Changes to a nanobody directed at UPF0102 protein EON61_06340

The target was UPF0102 protein EON61_06340, from Alphaproteobacteria.

Target sequence: MRRLRERKGRRAENAAALWLQMKGYRILDRRARTPACEIDLIATKKNMLAFVEVKMRSRHETALESVTPGLRRRIEQAARIWTTSRHKLQNHNWRFDIVLMSPGRLPRHMPDAWRAEN

Starting nanobody sequence: QVQLVESGGGLVQPGGSLRLSCAASGFTLSTDITGWFRQDPGKEREFVAALNKSGSLTAYADSVKGRFTISRDNAKNTLYLQMNNPKPEDTAVYYCARLKDDDDSDDDDDFFYWGQGTQVTVSS

The predicted pose of the binder on its target:
Amino acid sequence: MRRLRERKGRRAENAAALWLQMKGYRILDRRARTPACEIDLIATKKNMLAFVEVKMRSRHETALESVTPGLRRRIEQAARIWTTSRHKLQNHNWRFDIVLMSPGRLPRHMPDAWRAEN
Amino acid sequence: QVQLVESGGGLVQPGGSLRLSCAASGFTLSTDITGWFRQDPGKEREFVAALNKSGSLTAYADSVKGRFTISRDNAKNTLYLQMNNPKPEDTAVYYCARLKDDDDSDDDDDFFYWGQGTQVTVSS
Repeated sequence: MRRLRERKGRRAENAAALWLQMKGYRILDRRARTPACEIDLIATKKNMLAFVEVKMRSRHETALESVTPGLRRRIEQAARIWTTSRHKLQNHNWRFDIVLMSPGRLPRHMPDAWRAEN
Repeated sequence: QVQLVESGGGLVQPGGSLRLSCAASGFTLSTDITGWFRQDPGKEREFVAALNKSGSLTAYADSVKGRFTISRDNAKNTLYLQMNNPKPEDTAVYYCARLKDDDDSDDDDDFFYWGQGTQVTVSS
């Protein structure tokens, strides 16, 4: 993978984090590594615990088309692992969010973009 | 009854400076995220700068970072954009915007109230 694409991904992640903070979220973790996958951002607002995937996309794609069912399952597993050691967060309501980043436009925050299936 | 009225546009030389103002009425600027966008005819509206409710956090487009500064005067209910060292690429109609804060929105579109715009022309 080229270094330029990695730096663009970190810039997009930082911009998404700032946008969530402007909306009143507190960022709990960034690029949270777990055995299941890396979660781009983990944020909280009120009693919500949001596990956030950051995507660079054109503004016309749906968010769910950009996050495959396999990736969703890995993020759900990662969220479970990350939360296990954080007892104060056990009572929070989980939410899986997407933030779409587009050049020249505001980030598009899509709360509750998918739900964990039982 | 919500109004956003931009002013302060005009012709500016590269390397000069210009200050845009946005007078708000019908709402208090500090109750929402507010900001500046710009647009040339036939192009999509481009994000320039934003300020959160408390004024403690700002966001800038990469193309203007370090040159433009957003600020607010709560007593005058006025939002500002200080444009330092403008470039020909900054030529556009500049719009003041209010982003309605809606955590529970089912609509994926950003919900903006817009002003009429003010033209900024950076000569070559």

Every structure and every verdict on binding came from computational prediction, not measurement.

1. The first design carried Ala50Trp in the binder's CDR2 (numbering is sequential along each chain). Ala50 had only grazed target Trp19 and Met22. Incorporating the change was predicted to reduce affinity greatly, and the starting sequence remained the parent. The variant could not be placed reliably on the target, probably because an indole ring needed far more room than the methyl group it replaced.

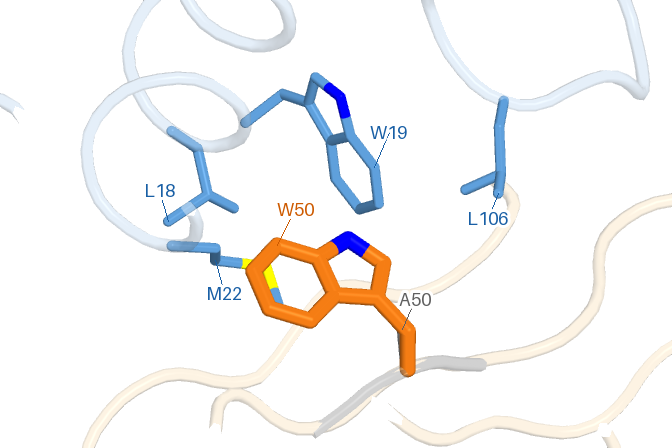
Ala50Trp laid onto the parent's pose, with the old side chain in gray, the new one in orange and target Leu18, Trp19, Met22 and Leu106 in blue. Only one of the repeated predictions is pictured each time, with dashes for its possible hydrogen bonds; the discussion ignores those that don't recur across predictions.

2. Leu57Gln and Thr58Val were made together in CDR2. Leu57 had rested against target Gln21 and Met22, while Thr58 had brushed Leu18 and Met22. As a variant of the parent, this was a much weaker predicted binder, and it was discarded. No dependable binding pose emerged. A polar amide may have covered Met22 less well than leucine, although the two changes could not be separated.

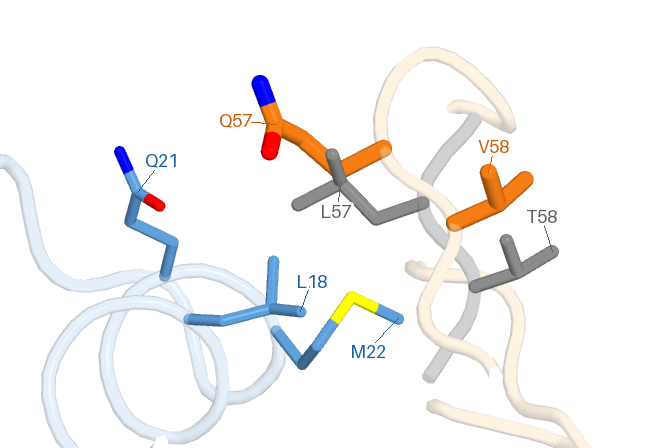
Leu57Gln and Thr58Val beside target Leu18, Gln21 and Met22.

3. Asn52Ile in CDR2 was paired with Phe112His in CDR3. Asn52 had lain against target Met22, and Phe112 against target Leu106. Once both changes were considered, binding was expected to decrease sharply, and the parent was kept. The model gave no trustworthy contacts. A branched isoleucine may have fitted poorly beside Met22, or the more polar histidine may have been a poor partner for Leu106.

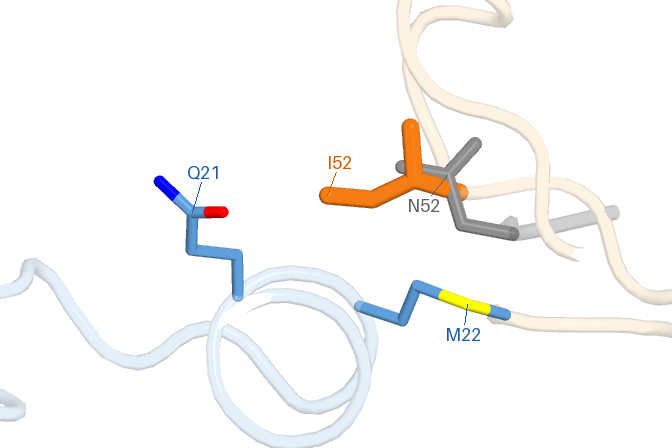
Asn52Ile beside target Gln21 and Met22.

4. The next design combined Leu57Ala with Leu99Gln in CDR3. Leu57 had contacted target Gln21 and Met22, and Leu99 had leaned on target Trp19. For the modelled complex, the pair was strongly affinity-reducing and was dropped. The binder's position became uncertain. Each change removed a leucine from a largely nonpolar contact, so either could plausibly have caused the loss.

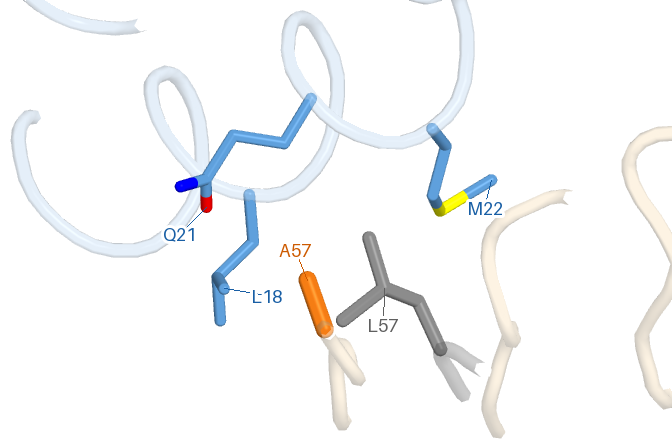
Leu57Ala beside target Leu18, Gln21 and Met22.

5. Ala50Asn and Leu51Val altered adjacent CDR2 residues. Both had lightly touched target Met22, and Ala50 also Trp19. With these changes, predicted affinity fell steeply, and the parent stood. No reliable complex was obtained. Together with Ala50Trp, this suggested little space at position 50, though Leu51Val may have contributed.

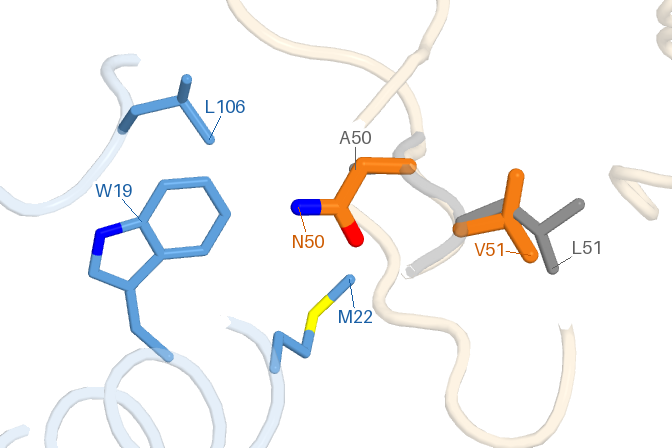
Ala50Asn and Leu51Val laid onto the parent's pose, beside target Trp19, Met22 and Leu106.

6. Asp106Asn removed one charge from the acidic CDR3, at a residue with no lasting target contact. The prediction suggested better binding, and this design became the parent. Asn106 formed a hydrogen bond through its backbone to target Arg108, and binder Asp103 gained one to target Tyr25. Meanwhile, binder Ile33 and Leu99 lost their packing against target Trp19, and binder Asp108 lost its salt bridge to Arg108. Less repulsion among the crowded aspartates may have let the loop settle more favorably.

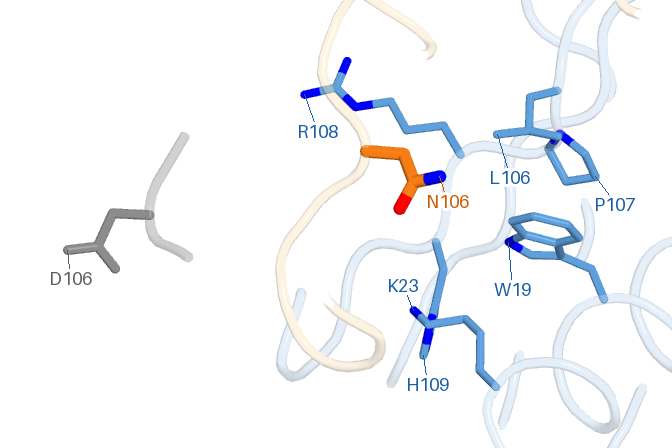
Asp106Asn with the old binder laid onto the new pose, near target Trp19, Lys23 and Leu106 to His109.

7. Leu57Phe was combined with Asp102Glu in CDR3. Leu57 had packed against target Gln21 and Met22, whereas Asp102 had scarcely reached target Lys23. Incorporating both was predicted to reduce affinity severely, and neither was retained. The variant had no credible pose. Glutamine, alanine and phenylalanine at position 57 had now all accompanied large losses, suggesting a need for leucine's size and shape, although none was tested alone.

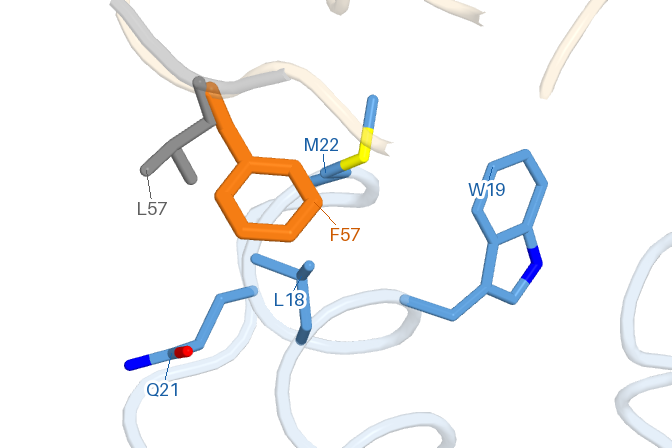
Leu57Phe laid onto the parent's pose, beside target Leu18, Trp19, Gln21 and Met22.

8. Asn106Asp restored the original aspartate, alongside Asp110Leu in the same loop. The Asn106 backbone had bonded to target Arg108, and Asp110 had lacked a consistent partner. Relative to the parent, this variant was a weaker predicted binder and was set aside. Yet Leu110 met target Leu106, binder Asp106 and Asp108 formed salt bridges with Arg108, and binder Asp107 paired with target Lys23 and touched His109. These gains did not explain the outcome, which nonetheless agreed with the earlier preference for Asn106.

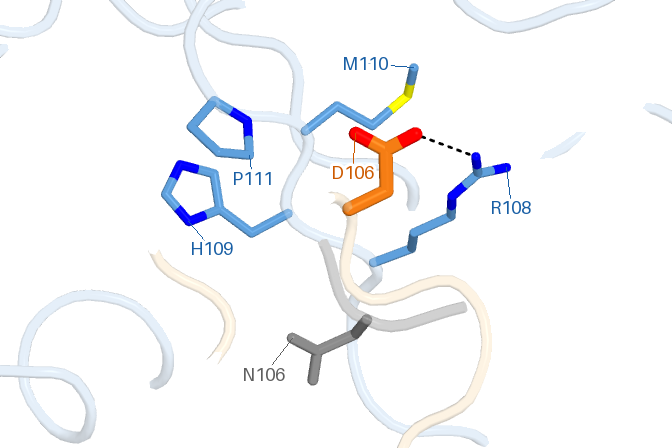
Asn106Asp with the old binder laid onto the new pose, beside target Arg108, His109, Met110 and Pro111.

9. Leu99Ile and Phe112Leu were both made in CDR3. In the parent, Leu99 had lain against target Leu106, and Phe112 no longer had a stable contact. Once the pair was considered, binding was expected to increase, and both changes were carried forward. Ile99 reached target Trp19 as well as Leu106, while Leu112 found no regular partner. Binder Asp103 exchanged its salt bridge with target Lys45 for one with Arg95 and came against Pro111, while binder Glu46 lost contact with target Gly104. Isoleucine's branching may have suited the space between Trp19 and Leu106, but an indirect effect of Phe112Leu remained possible.

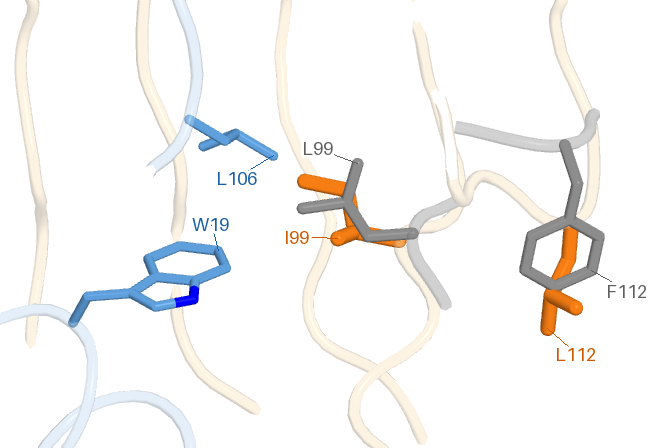
Leu99Ile and Phe112Leu with target Trp19 and Leu106.

10. Ile99Phe was paired with Asn106Asp. Ile99 had spanned target Trp19 and Leu106, and Asn106 had kept its backbone bond to target Arg108. In the modelled complex, the combination was affinity-reducing, so the parent was kept. Phe99 retained only Trp19, and Asp106 made no persistent contact. Binder Asp103 left target Arg95 and Pro111 and, like binder Asp101, formed a salt bridge with target Lys45. The lost Leu106 contact, the restored charge or both could have been responsible.

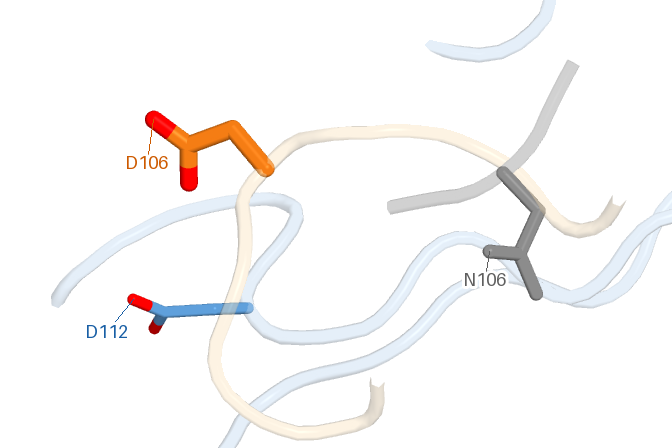
Asn106Asp with the old binder laid onto the new pose, shown with target Asp112.

11. Leu51Ile and Ala59Gln were introduced in CDR2. Both old residues had grazed target Met22, and Ala59 also Leu18. With these changes, predicted affinity rose, and the design became the parent. Gln59 hydrogen-bonded to the backbone of target Ala15 and Trp19 and lay against Leu18, Trp19 and Met22, whereas Ile51 stayed marginal. In the binder framework, Glu46 regained target Gly104 and Phe37 lost target Leu106. Glutamine's longer reach to the target helix was the likelier cause, though it was not isolated.

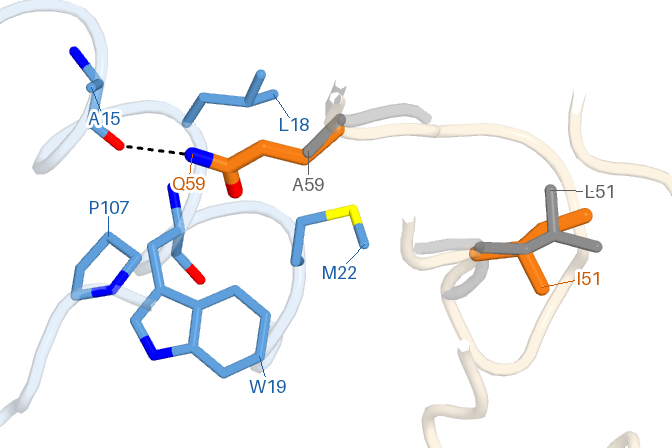
Ala59Gln and Leu51Ile with target Ala15, Leu18, Trp19, Met22 and Pro107.

12. Thr58Asn changed a CDR2 residue that had only skimmed target Leu18 and Met22. The prediction suggested essentially unchanged binding, and the parent was retained. Asn58 touched the same residues just as lightly, so this side chain probably contributed little to the interface.

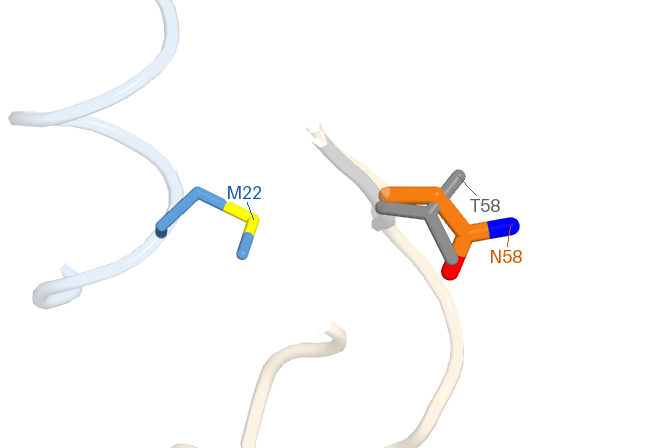
Thr58Asn beside target Met22.

13. Asn52His in CDR2 was combined with Asp108Thr in CDR3. Asn52 had rested on target Met22, while Asp108 had no steady partner in this parent. Incorporating the pair was predicted to reduce affinity, and it was not adopted. His52 still met Met22, and Thr108 brushed target Leu106, so the contacts offered no clear explanation. As with isoleucine earlier, a bulkier residue at position 52 may have fitted less well, but both designs carried a second change.

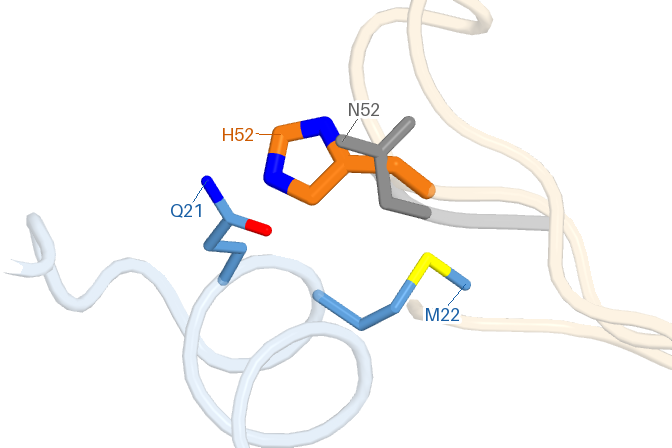
Asn52His beside target Gln21 and Met22.

14. Ala50Met replaced the CDR2 alanine that had lightly touched target Trp19 and Met22. As a variant of the parent, it was a weaker predicted binder and was discarded. Met50 packed against target Trp19, Met22 and Leu106, and binder Phe37 recovered its contact with Leu106, but binder Gln59 lost both its hydrogen bond and its packing with Trp19. Methionine apparently competed with Gln59 for space, consistent with the losses that accompanied tryptophan and asparagine at position 50.

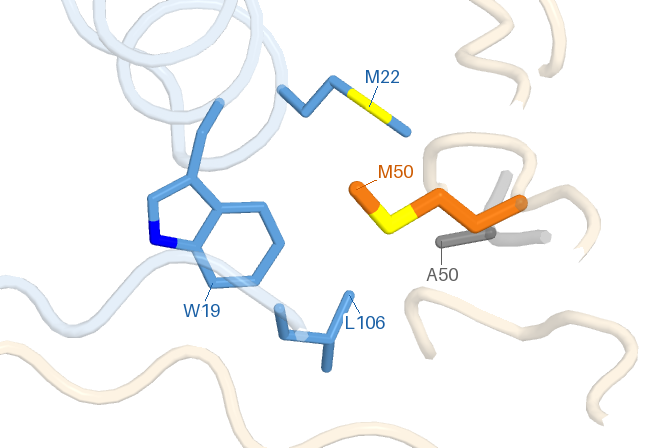
Ala50Met beside target Trp19, Met22 and Leu106.

15. Gln59Phe in CDR2 was paired with Ser105Ile in CDR3. Gln59 had bonded to the backbone of target Ala15 and Trp19 and contacted Leu18, Trp19 and Met22, while Ser105 had just reached target Pro111. Once both changes were considered, binding was expected to stay about level, and the parent was kept. Phe59 lacked the hydrogen bonds but covered target Ala15, Leu18, Trp19, Met22 and Pro107, and Ile105 lay against target Met110 and Pro111. Added nonpolar contact at either position may have offset the lost bonds.

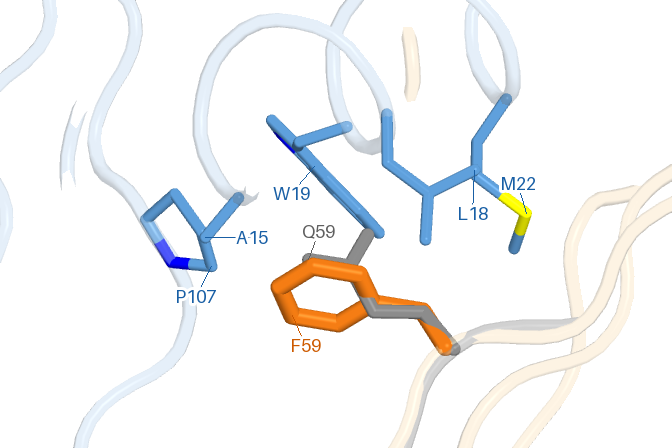
Gln59Phe beside target Ala15, Leu18, Trp19, Met22 and Pro107.

The best design overall was design 11, which carried Leu51Ile, Ala59Gln, Leu99Ile, Asp106Asn and Phe112Leu. It was predicted to bind far better than the starting nanobody, and its interface was modelled with confidence.

Final sequence: QVQLVESGGGLVQPGGSLRLSCAASGFTLSTDITGWFRQDPGKEREFVAAINKSGSLTQYADSVKGRFTISRDNAKNTLYLQMNNPKPEDTAVYYCARIKDDDDSNDDDDFLYWGQGTQVTVSS

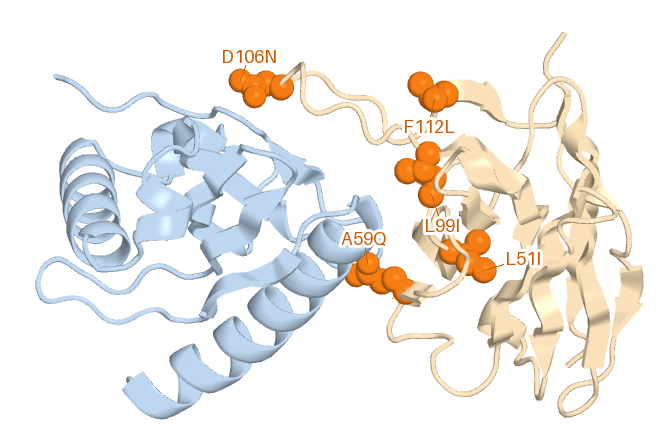
The final complex, with the target in pale blue, the binder in pale orange and the side chains that differ from the start as orange spheres.

Taken together, the predictions favored a binder that covered the target's helical face from Ala15 to Lys23 and its loop from Gly104 to Leu106. On the helix, binder Ile33, Asn52, Leu57 and Gln59 gathered around Met22. The favored side chains were leucine at 57, asparagine at 52 and one long enough to reach the helix at 59, where glutamine served and phenylalanine did comparably in the company of Ile105. At 99, isoleucine linked target Trp19 to Leu106. All four preferences were inferred from paired changes.

The target loop was held by framework residues that were never varied. Binder Phe47 made a backbone hydrogen bond with Gly104 and packed against Arg105 and Leu106, Glu44 formed a salt bridge with Arg105, and Glu46 touched Gly104. In the final CDR3, Asp101 lay against target Lys23, while Asp103, whose partners shifted between models, paired with Lys23, hydrogen-bonded to Tyr25 and touched Pro111.

The clearest preferences, each supported by a single change, were for a small alanine at binder position 50 and a neutral asparagine at 106, whose backbone bonded to target Arg108. The predictions argued against enlarging Ala50 or restoring the charge at 106 and, less directly, against replacing Leu57 or Asn52 or placing glutamine or phenylalanine at 99. They also cautioned against taking extra salt bridges or packing, on their own, as a sign that predicted affinity would rise.